Researcher: The target is a TetR-family transcriptional regulator from Paenibacillus aquistagni, possibly just one domain of it, and the binder is a nanobody.

Target: MPIVSEEYKEKKKRALLQAARRVFIRKGYSLATMQDIIEEAKVSRGALYAYFTSIEHVYVELLRAEDQQDLQFFEQTKTNSSWEQLLQWIDEQRMKLSSREGTLVRANSEFFLAVQDTAGSASSSYILQRYERIIAVLTAFIEAGRSTGEFYPILPTDTIAHSFLSFMDGILLNSSQHGANTIKAQEQVEALIAAMKALLCPVTA

Starting nanobody: EVQLVESGGGLVQAGGSLRLSCVASGIAISKMLLAWYRQPPGNERDWVATILGERAALADSVKGRFTVSRDNAKNTLYLQMNSLEPEDTATYYCWDIWNEIWGQGTLVTVSS

In silico complex, binder last:
């Protein structure tokens, strides 16, 4: 084995996670195996197990990487208003509803149920901790908008964050299960925007 | 090993100022979502401030008196506390929401 840099190791790990992502989108969580990832990534068994101990370990690392992108989106300070930034994020989710690539929505649902069903408290704690992190990001975003006078929330900001996440997740999950046209996903995204406008009372230029 | 260590607490008279530091090790602070909490004697922890990128969210009780900032080069989160009141007496903690790590806390006592 040649001497490898930390940059090379991180690039390899990201490539393995991207291969795993394709497997989980295709097969969901419950049917996916380490062998599926080996075949998808075209690597040896030893190469995969050098980075990951189990399919659960792979999935957790994939979720952390995916969630980090959302954190980075809401951390970016742009010239756009907080309301426009929220609308941009919603629009990116809307575009995923029409994407051919599919999403991790089904695999996420399977993973969360599987972890709860087999759980010691540590596994249930991970799911709750992840939920709390997502809410904390959304709440901080809304509070920043309130602090700058861009938002005038009519409910506690954490309540609004919970409601937003539930609404968006419901659209995504039902679209995955029944098809976006069947559930009127585009119209429901417009309903979500209208609901958030009513809850946040944004100030527009 | 990821660790957060607070410092800068102490005894201060009402109207005074303190700057708290929270030094992170084991991971870059840019990969954290950091918040300040405080625990008054005999009470539960209360949220004080969260930094999200270059934005800050502060509790109503400290707006206009406290500011939060970070220095990525020093891997440090700061809480600048001005116009301190006796009600600000508490143990102050930094918390990495993302990795779910609490610091040990630093005690601030504001005397009248």
């Amino acid at each position: 084995m040649p001497i490898v840099s930390e940059e090379y190791k991180e690039k390899k790990k990201r490539a393995l996670l991207q291969a795993a992502r394709r497997v989980f989108i295709r097969k969901g969580y419950s049917l996916a195996t380490m062998q599926d990832i080996i075949e998808e990534a075209k690597v040896s068994r030893g190469a995969l197990y050098a980075y990951f101990t189990s399919i659960e370990h792979v999935y957790v690392e994939l979720l952390r990487a995916e969630d980090q992108q959302d954190l980075q989106f809401f951390e970016q300070t742009k010239t756009n208003s907080s309301w426009e930034q929220l609308l941009q994020w919603i629009d990116e989710q809307r575009m995923k509803l029409s994407s051919r690539e599919g999403t991790l929505v089904r695999a996420n649902s399977e993973f969360f149920l599987a972890v709860q069903d087999t759980a010691g408290s540590a596994s249930s704690s991970y799911i709750l901790q992840r939920y709390e992190r997502i809410i904390a990001v959304l709440t901080a975003f809304i509070e920043a908008g309130r602090s700058t006078g861009e938002f005038y929330p009519i409910l506690p900001t954490d309540t609004i964050a919970h409601s937003f996440l539930s609404f968006m997740d419901g659209i995504l999950l039902n679209s995955s299960q029944h098809g976006a046209n069947t559930i009127k996903a585009q119209e429901q995204v417009e309903a979500l925007i209208a609901a958030m406008k009513a809850l946040l009372c944004p100030v527009t230029a | 090993e990821v660790q957060l260590v607070e410092s800068g607490g102490g005894l201060v008279q009402a109207g005074g100022s303190l700057r708290l530091s929270c030094v992170a090790s084991g991971i870059a602070i840019s990969k954290m979502l950091l918040a300040w909490y405080r625990q008054p004697p005999g009470n539960e922890r209360d949220w004080v401030a969260t930094i999200l990128g270059e934005r800050a969210a502060l509790a109503d009780s400290v707006k206009g008196r406290f500011t939060v900032s970070r220095d990525n080069a020093k891997n440090t989160l700061y809480l600048q506390m001005n116009s301190l009141e006796p009600e600000d007496t508490a143990t102050y903690y930094c918390w990495d929401i993302w990795n779910e790590i609490w610091g040990q806390g630093t005690l601030v006592t504001v005397s009248s």

Where is the site?

Modeller: On a mostly helical surface, spanning target residues 68–85 and 129–147. Both chains are numbered sequentially, without an antibody scheme. All structures and binding effects here are computed estimates, untested by experiment.

Researcher: We begin with T50K and A57P in CDR2. The starting nanobody has no reliable pose, so neither old residue has known contacts. How does the pair change affinity?

Modeller: Probably lowers it. The placement stays uncertain, so contacts can't explain why. We keep the starting design.

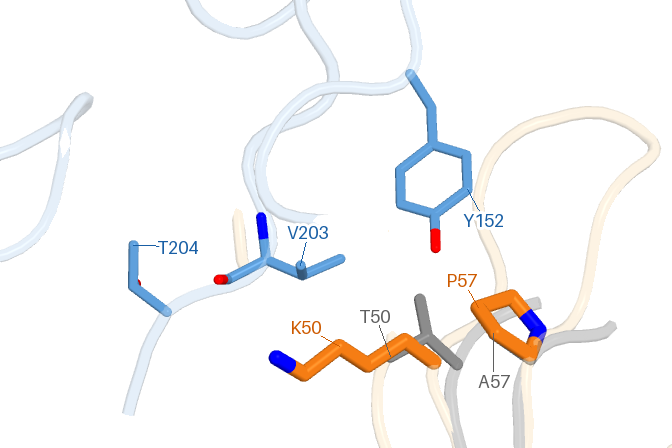
A57P and T50K, with the old binder overlaid on the new pose near target Tyr152, Val203 and Thr204; old side chains are gray, new ones orange and target residues blue. The close-ups each come from a single predicted structure, whose polar contacts are dashed; the discussion ignores those that don't recur across predictions.

Researcher: Next is E100N in CDR3, where Glu100 likewise has no assignable partner. Say whether it raises binding.

Modeller: It does, by a large predicted margin, and becomes the current lead. Asn100 packs against and hydrogen-bonds to target Gln129. A short, neutral amide can both donate and accept hydrogen bonds, which may help settle the loop.

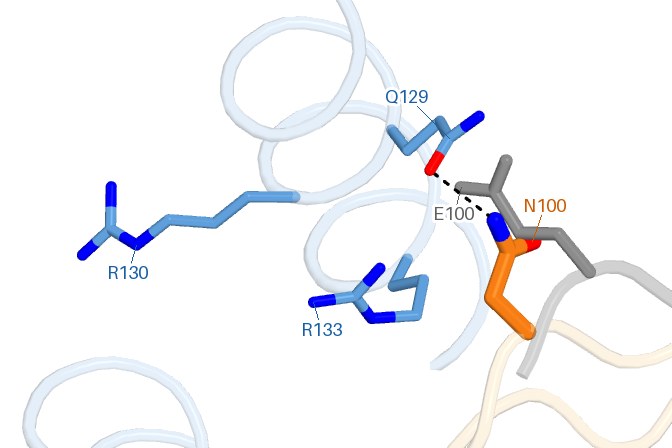
E100N beside target Gln129, Arg130 and Arg133.

Researcher: The nanobody's Gly53, in CDR2, only grazes target Glu75. Is G53N harmful or helpful?

Modeller: Very harmful, apparently: the model no longer places the nanobody reliably. The loop may need glycine's backbone freedom, or lack room for a side chain.

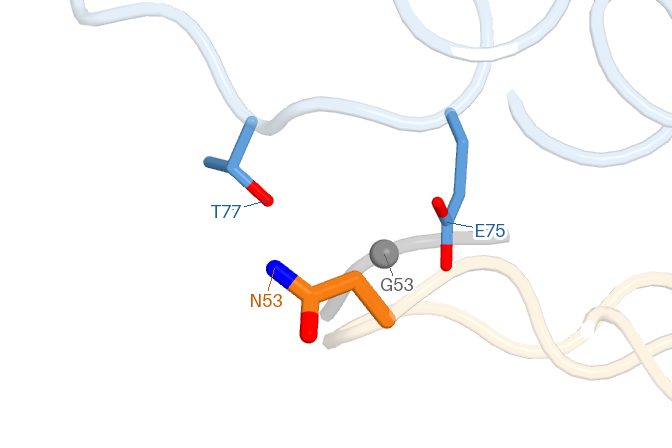
G53N near target Glu75 and Thr77.

Researcher: In CDR2, Ala57 rests against target Ala140, Glu143 and Ala144, while Leu58 brushes Glu143 and Ser147. Do A57L and L58Q cost us anything?

Modeller: Yes, predicted binding drops. Leu57 meets the same partners as alanine, and Gln58 makes no lasting contact. Leucine may be bulky for that helix face, but either change could be responsible.

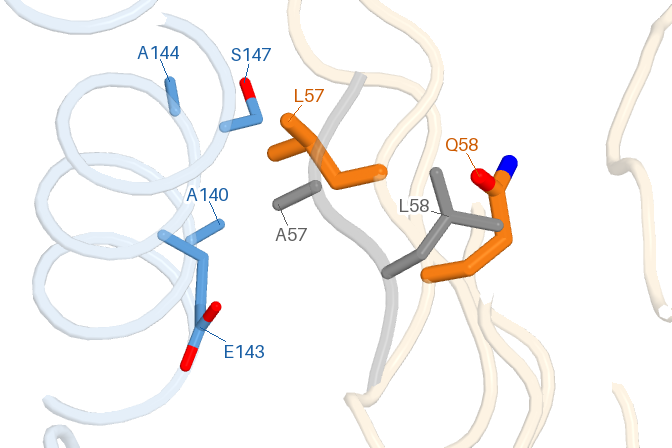
A57L and L58Q opposite target Ala140, Glu143, Ala144 and Ser147.

Researcher: Ile97 in CDR3 packs against target Arg133 and hydrogen-bonds to it through its own backbone. How does I97L change affinity?

Modeller: Probably lowers it sharply, and the pose becomes uncertain. Leucine is the same size but branches farther from the backbone, so shape seems to matter beyond hydrophobicity.

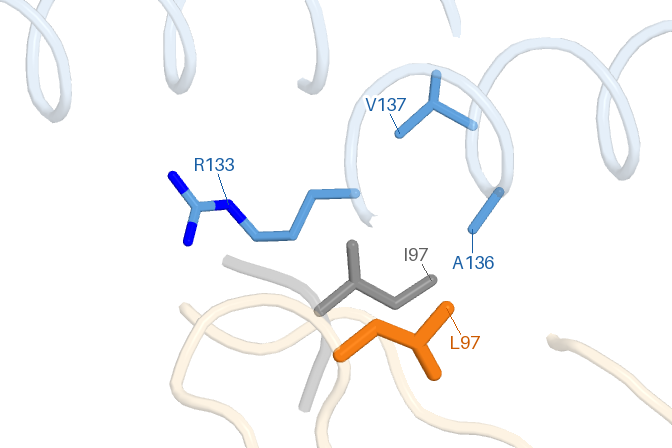
I97L with target Arg133, Ala136 and Val137.

Researcher: Its neighbor Trp98 lies across target Gln68, Leu71, Gln72, Glu75 and Val137. Say whether W98I raises binding.

Modeller: It does in the prediction, giving a new lead. Ile98 keeps Gln68, Leu71 and Gln72. The nanobody's Ile97 now reaches Val137, and its Gly53 backbone hydrogen-bonds to Glu75. Its Arg55 trades a bond to the target's Phe74 backbone for a salt bridge with Glu150, while Asn100 loses its packing on Gln129. Removing the big ring may let the surrounding loops seat better.

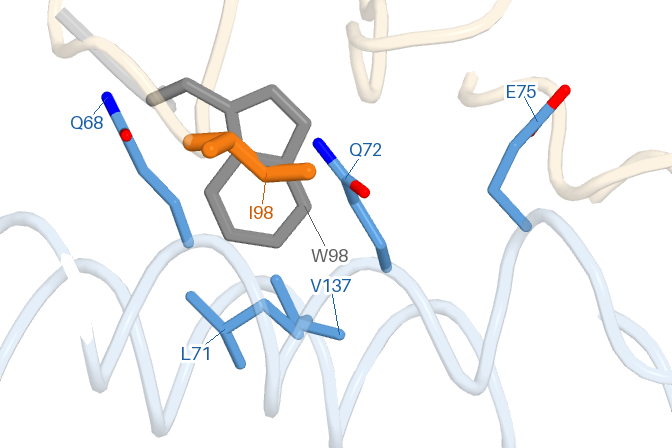
W98I among target Gln68, Leu71, Gln72, Glu75 and Val137.

Researcher: Leu33 in CDR1 sits on target Val137, and Ile51 in CDR2 just skims Glu75. Is L33I with I51L harmful or helpful?

Modeller: Helpful, apparently, in the model, and both join the lead. Ile33 touches Glu75 as well as Val137, Leu51 remains marginal, and Arg55 gives up its salt bridge to target Glu150. A better fit at 33 is plausible, but this round can't separate the changes.

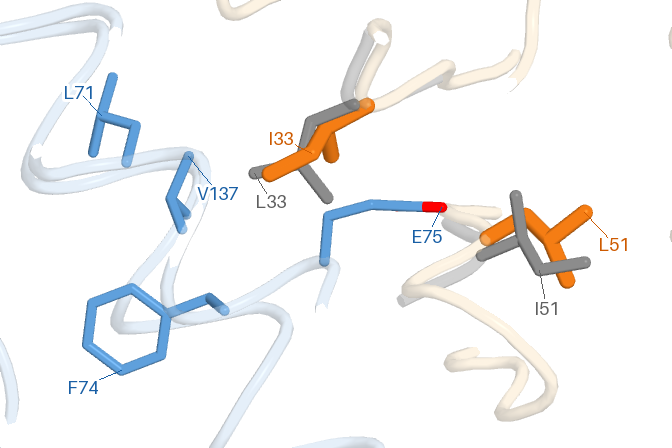
L33I and I51L near target Leu71, Phe74, Glu75 and Val137.

Researcher: Leu52 in CDR2 packs against target Ala140 and Phe141. Does L52I cost us anything?

Modeller: No cost; predicted binding holds about level. Ile52 keeps those partners and adds target Phe74, so this hydrophobic patch seems to accept either shape. The lead retains leucine.

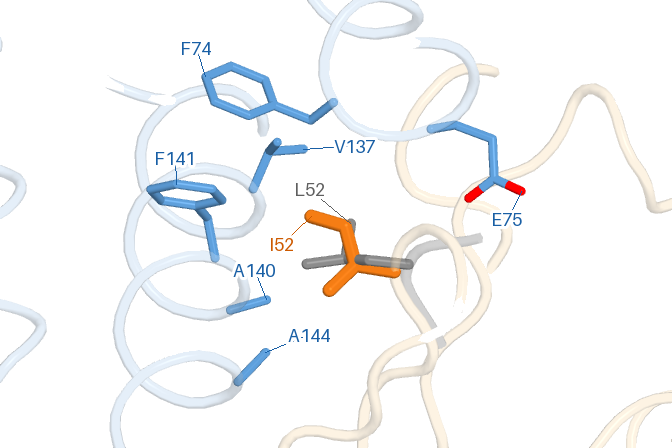
L52I facing target Phe74, Glu75, Val137, Ala140, Phe141 and Ala144.

Researcher: The nanobody's Asn100 now hydrogen-bonds to target Gln129 and leans on Arg133. How does N100L change affinity?

Modeller: Probably lowers it a great deal, leaving no dependable pose. Leucine is similar in outline but its side chain can't hydrogen-bond, which likely matters between such polar partners.

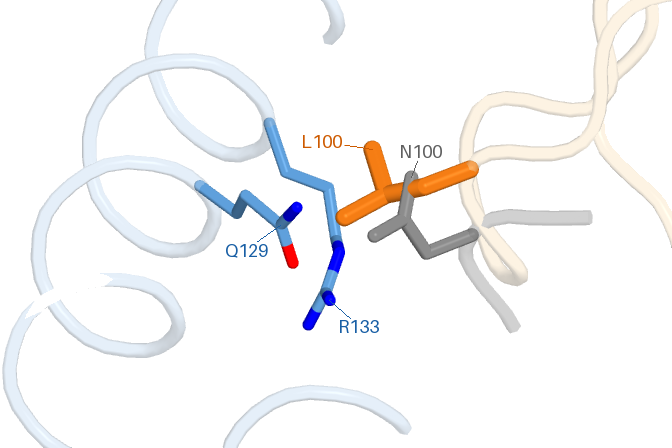
N100L beside target Gln129 and Arg133.

Researcher: N100E restores the original glutamate in place of that same Gln129-bonded asparagine. Say whether it raises binding.

Modeller: It doesn't; it lowers predicted binding. Glu100 packs against target Arg133 and forms a salt bridge with it, but the Gln129 bond goes. The nanobody's Ile33 gains target Leu71, while its Ile97 loses Ala136. The charge pair seemingly can't replace asparagine's fit, so Asn100 stays.

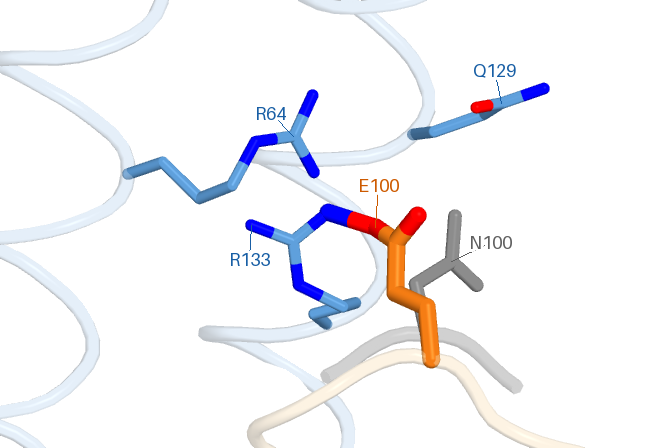
N100E with target Arg64, Gln129 and Arg133.

Researcher: The nanobody's Ile33 contacts target Glu75 and Val137, and Ala56 in CDR2 lightly meets Ala144 and Ser147. Is I33P with A56Q harmful or helpful?

Modeller: Very harmful, the model suggests. Pro33 keeps Glu75 but loses Val137, and the nanobody's Lys31 loses its backbone bond to target Gln72. Gln56 stays peripheral. Proline may distort CDR1, though glutamine could share the blame.

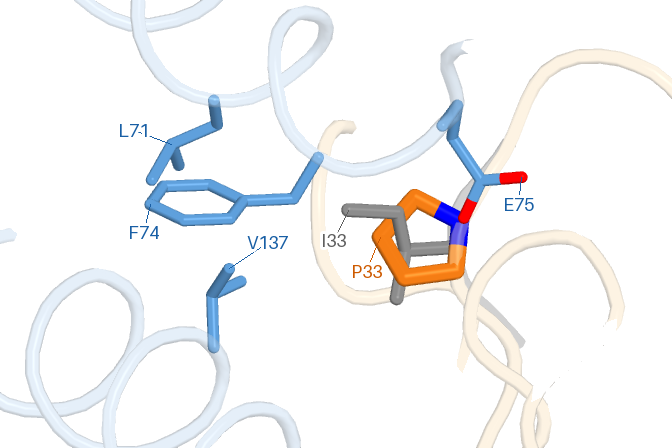
I33P near target Leu71, Phe74, Glu75 and Val137.

Researcher: Arg55 in CDR2 hydrogen-bonds to target Ser82 and Gln85. Ile97 in CDR3 has its backbone bond to Arg133 and packs against Arg133, Ala136 and Val137. Do R55L and I97T cost us anything?

Modeller: Yes, the predicted loss is large, and the placement becomes doubtful. Leucine can't make arginine's hydrogen bonds, and threonine offers less nonpolar surface than isoleucine. Either might be enough.

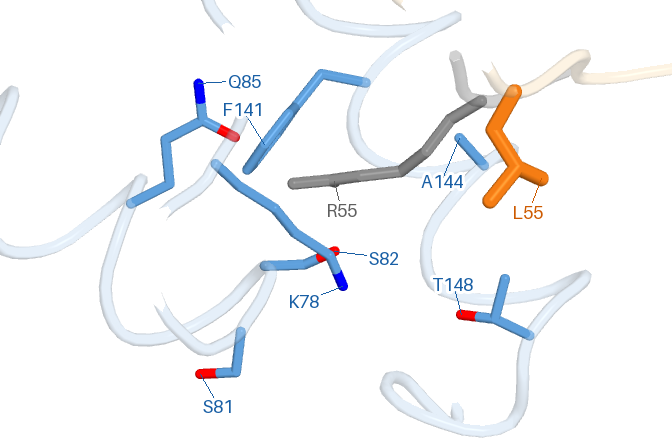
R55L, with the variant overlaid on the earlier pose, near target Lys78, Ser82, Gln85 and Phe141.

Researcher: Trp95 in CDR3 lies against target Arg133 and Ala136. How does W95L change affinity?

Modeller: Probably lowers it steeply; no convincing pose remains. A broad aromatic ring suits an arginine neighbor, and leucine likely can't cover the same surface.

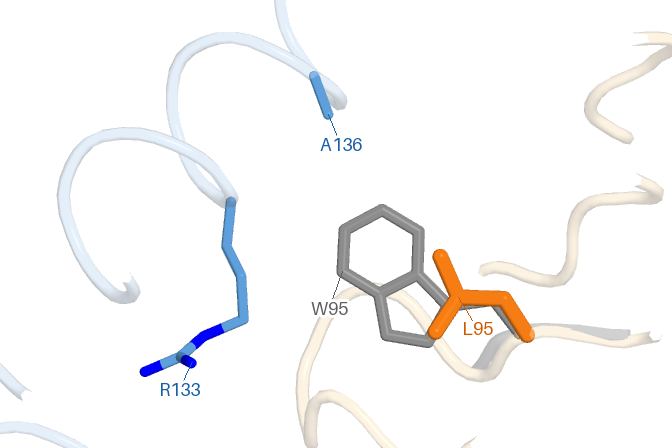
W95L opposite target Arg133 and Ala136.

Researcher: Back to the nanobody's Ile97, backbone-bonded to target Arg133 and also touching Ala136 and Val137. Say whether I97P raises binding.

Modeller: It doesn't; predicted binding falls heavily and the pose is unresolved. Proline restricts the backbone and lacks its amide hydrogen, so it may disrupt both the bonding geometry and the packing.

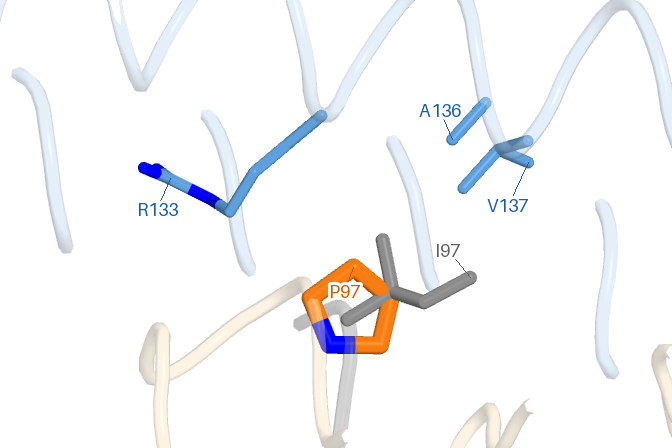
I97P, with the variant overlaid on the earlier pose, beside target Arg133, Ala136 and Val137.

Researcher: I97R replaces that same isoleucine, and I98F replaces the one against target Gln68, Leu71 and Gln72. Is the pair harmful or helpful?

Modeller: Strongly harmful by prediction, again without a trustworthy pose. Arg97 would bring positive charge beside target Arg133, and Phe98 returns a ring to where isoleucine outdid tryptophan. Neither explanation is tested alone.

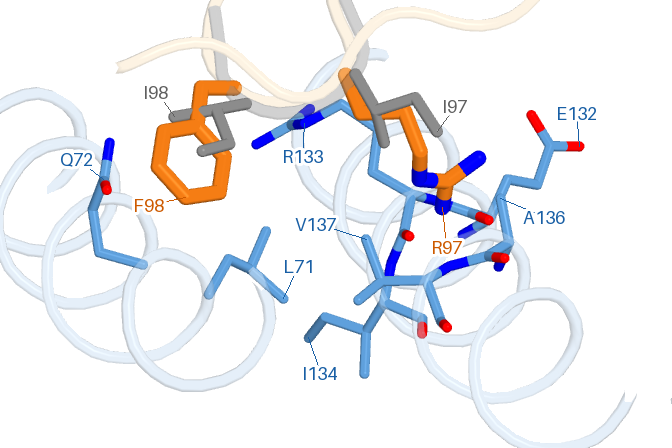
I97R and I98F, with the variant overlaid on the earlier pose, near target Leu71, Gln72, Arg133, Ala136 and Val137.

Researcher: Does I33T, at the CDR1 isoleucine against target Glu75 and Val137, cost us anything?

Modeller: Yes, much of the predicted binding is lost. Thr33 hydrogen-bonds to Glu75 but leaves Val137. The nanobody's Lys31 and Gly53 lose their backbone bonds to Gln72 and Glu75. Its Leu52 shifts from Ala140 to Glu75, and its Arg55 picks up Phe141 and the Phe74 backbone. Threonine branches like isoleucine, so the missing nonpolar bulk is the likely cause.

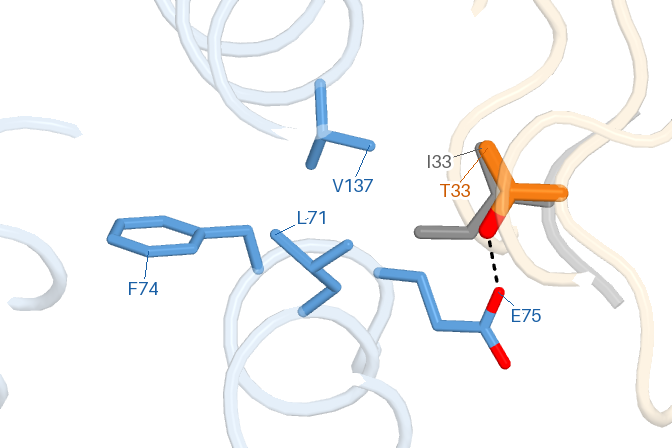
I33T near target Leu71, Phe74, Glu75 and Val137.

Researcher: Which design comes out best overall?

Modeller: The one carrying L33I, I51L, W98I and E100N. It has a confidently modelled interface and far better predicted binding than the start.

Final nanobody: EVQLVESGGGLVQAGGSLRLSCVASGIAISKMILAWYRQPPGNERDWVATLLGERAALADSVKGRFTVSRDNAKNTLYLQMNSLEPEDTATYYCWDIINNIWGQGTLVTVSS

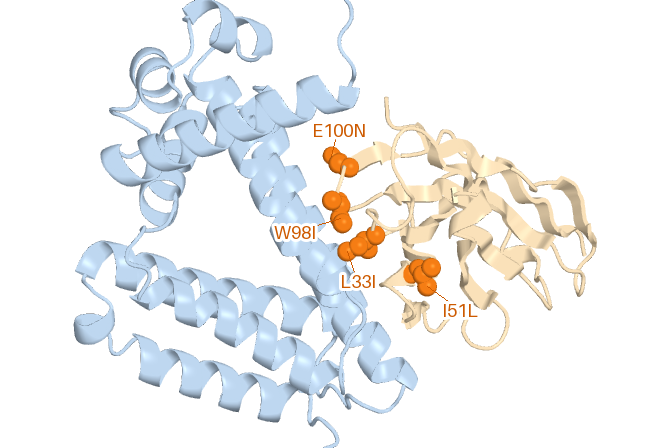
The whole final complex, with the target pale blue, the binder pale orange and side chains that differ from the start as orange spheres.

Researcher: So what does this target want from a binder?

Modeller: The predictions favor close nonpolar packing edged with hydrogen bonds. In CDR3, that means aromatic Trp95 and beta-branched Ile97 against target Arg133 and Ala136, compact Ile98 against Leu71, and neutral Asn100 bonding to Gln129. They favor a hydrophobic residue at binder position 33 over target Val137, leucine or isoleucine at 52 against Ala140 and Phe141, and glycine at 53 by Glu75.

The model also has the nanobody's Arg55 bonding to Ser82 and Gln85, Asn99 bonding to Gln68, and framework Asp60 and Arg70 pairing with Arg146 and Glu75, though none is tested singly.

The predictions argue against replacing binder Gly53, Trp95 or Ile97, restoring tryptophan at 98, or giving up a good fit for a new polar contact, as Thr33 and Glu100 appear to do.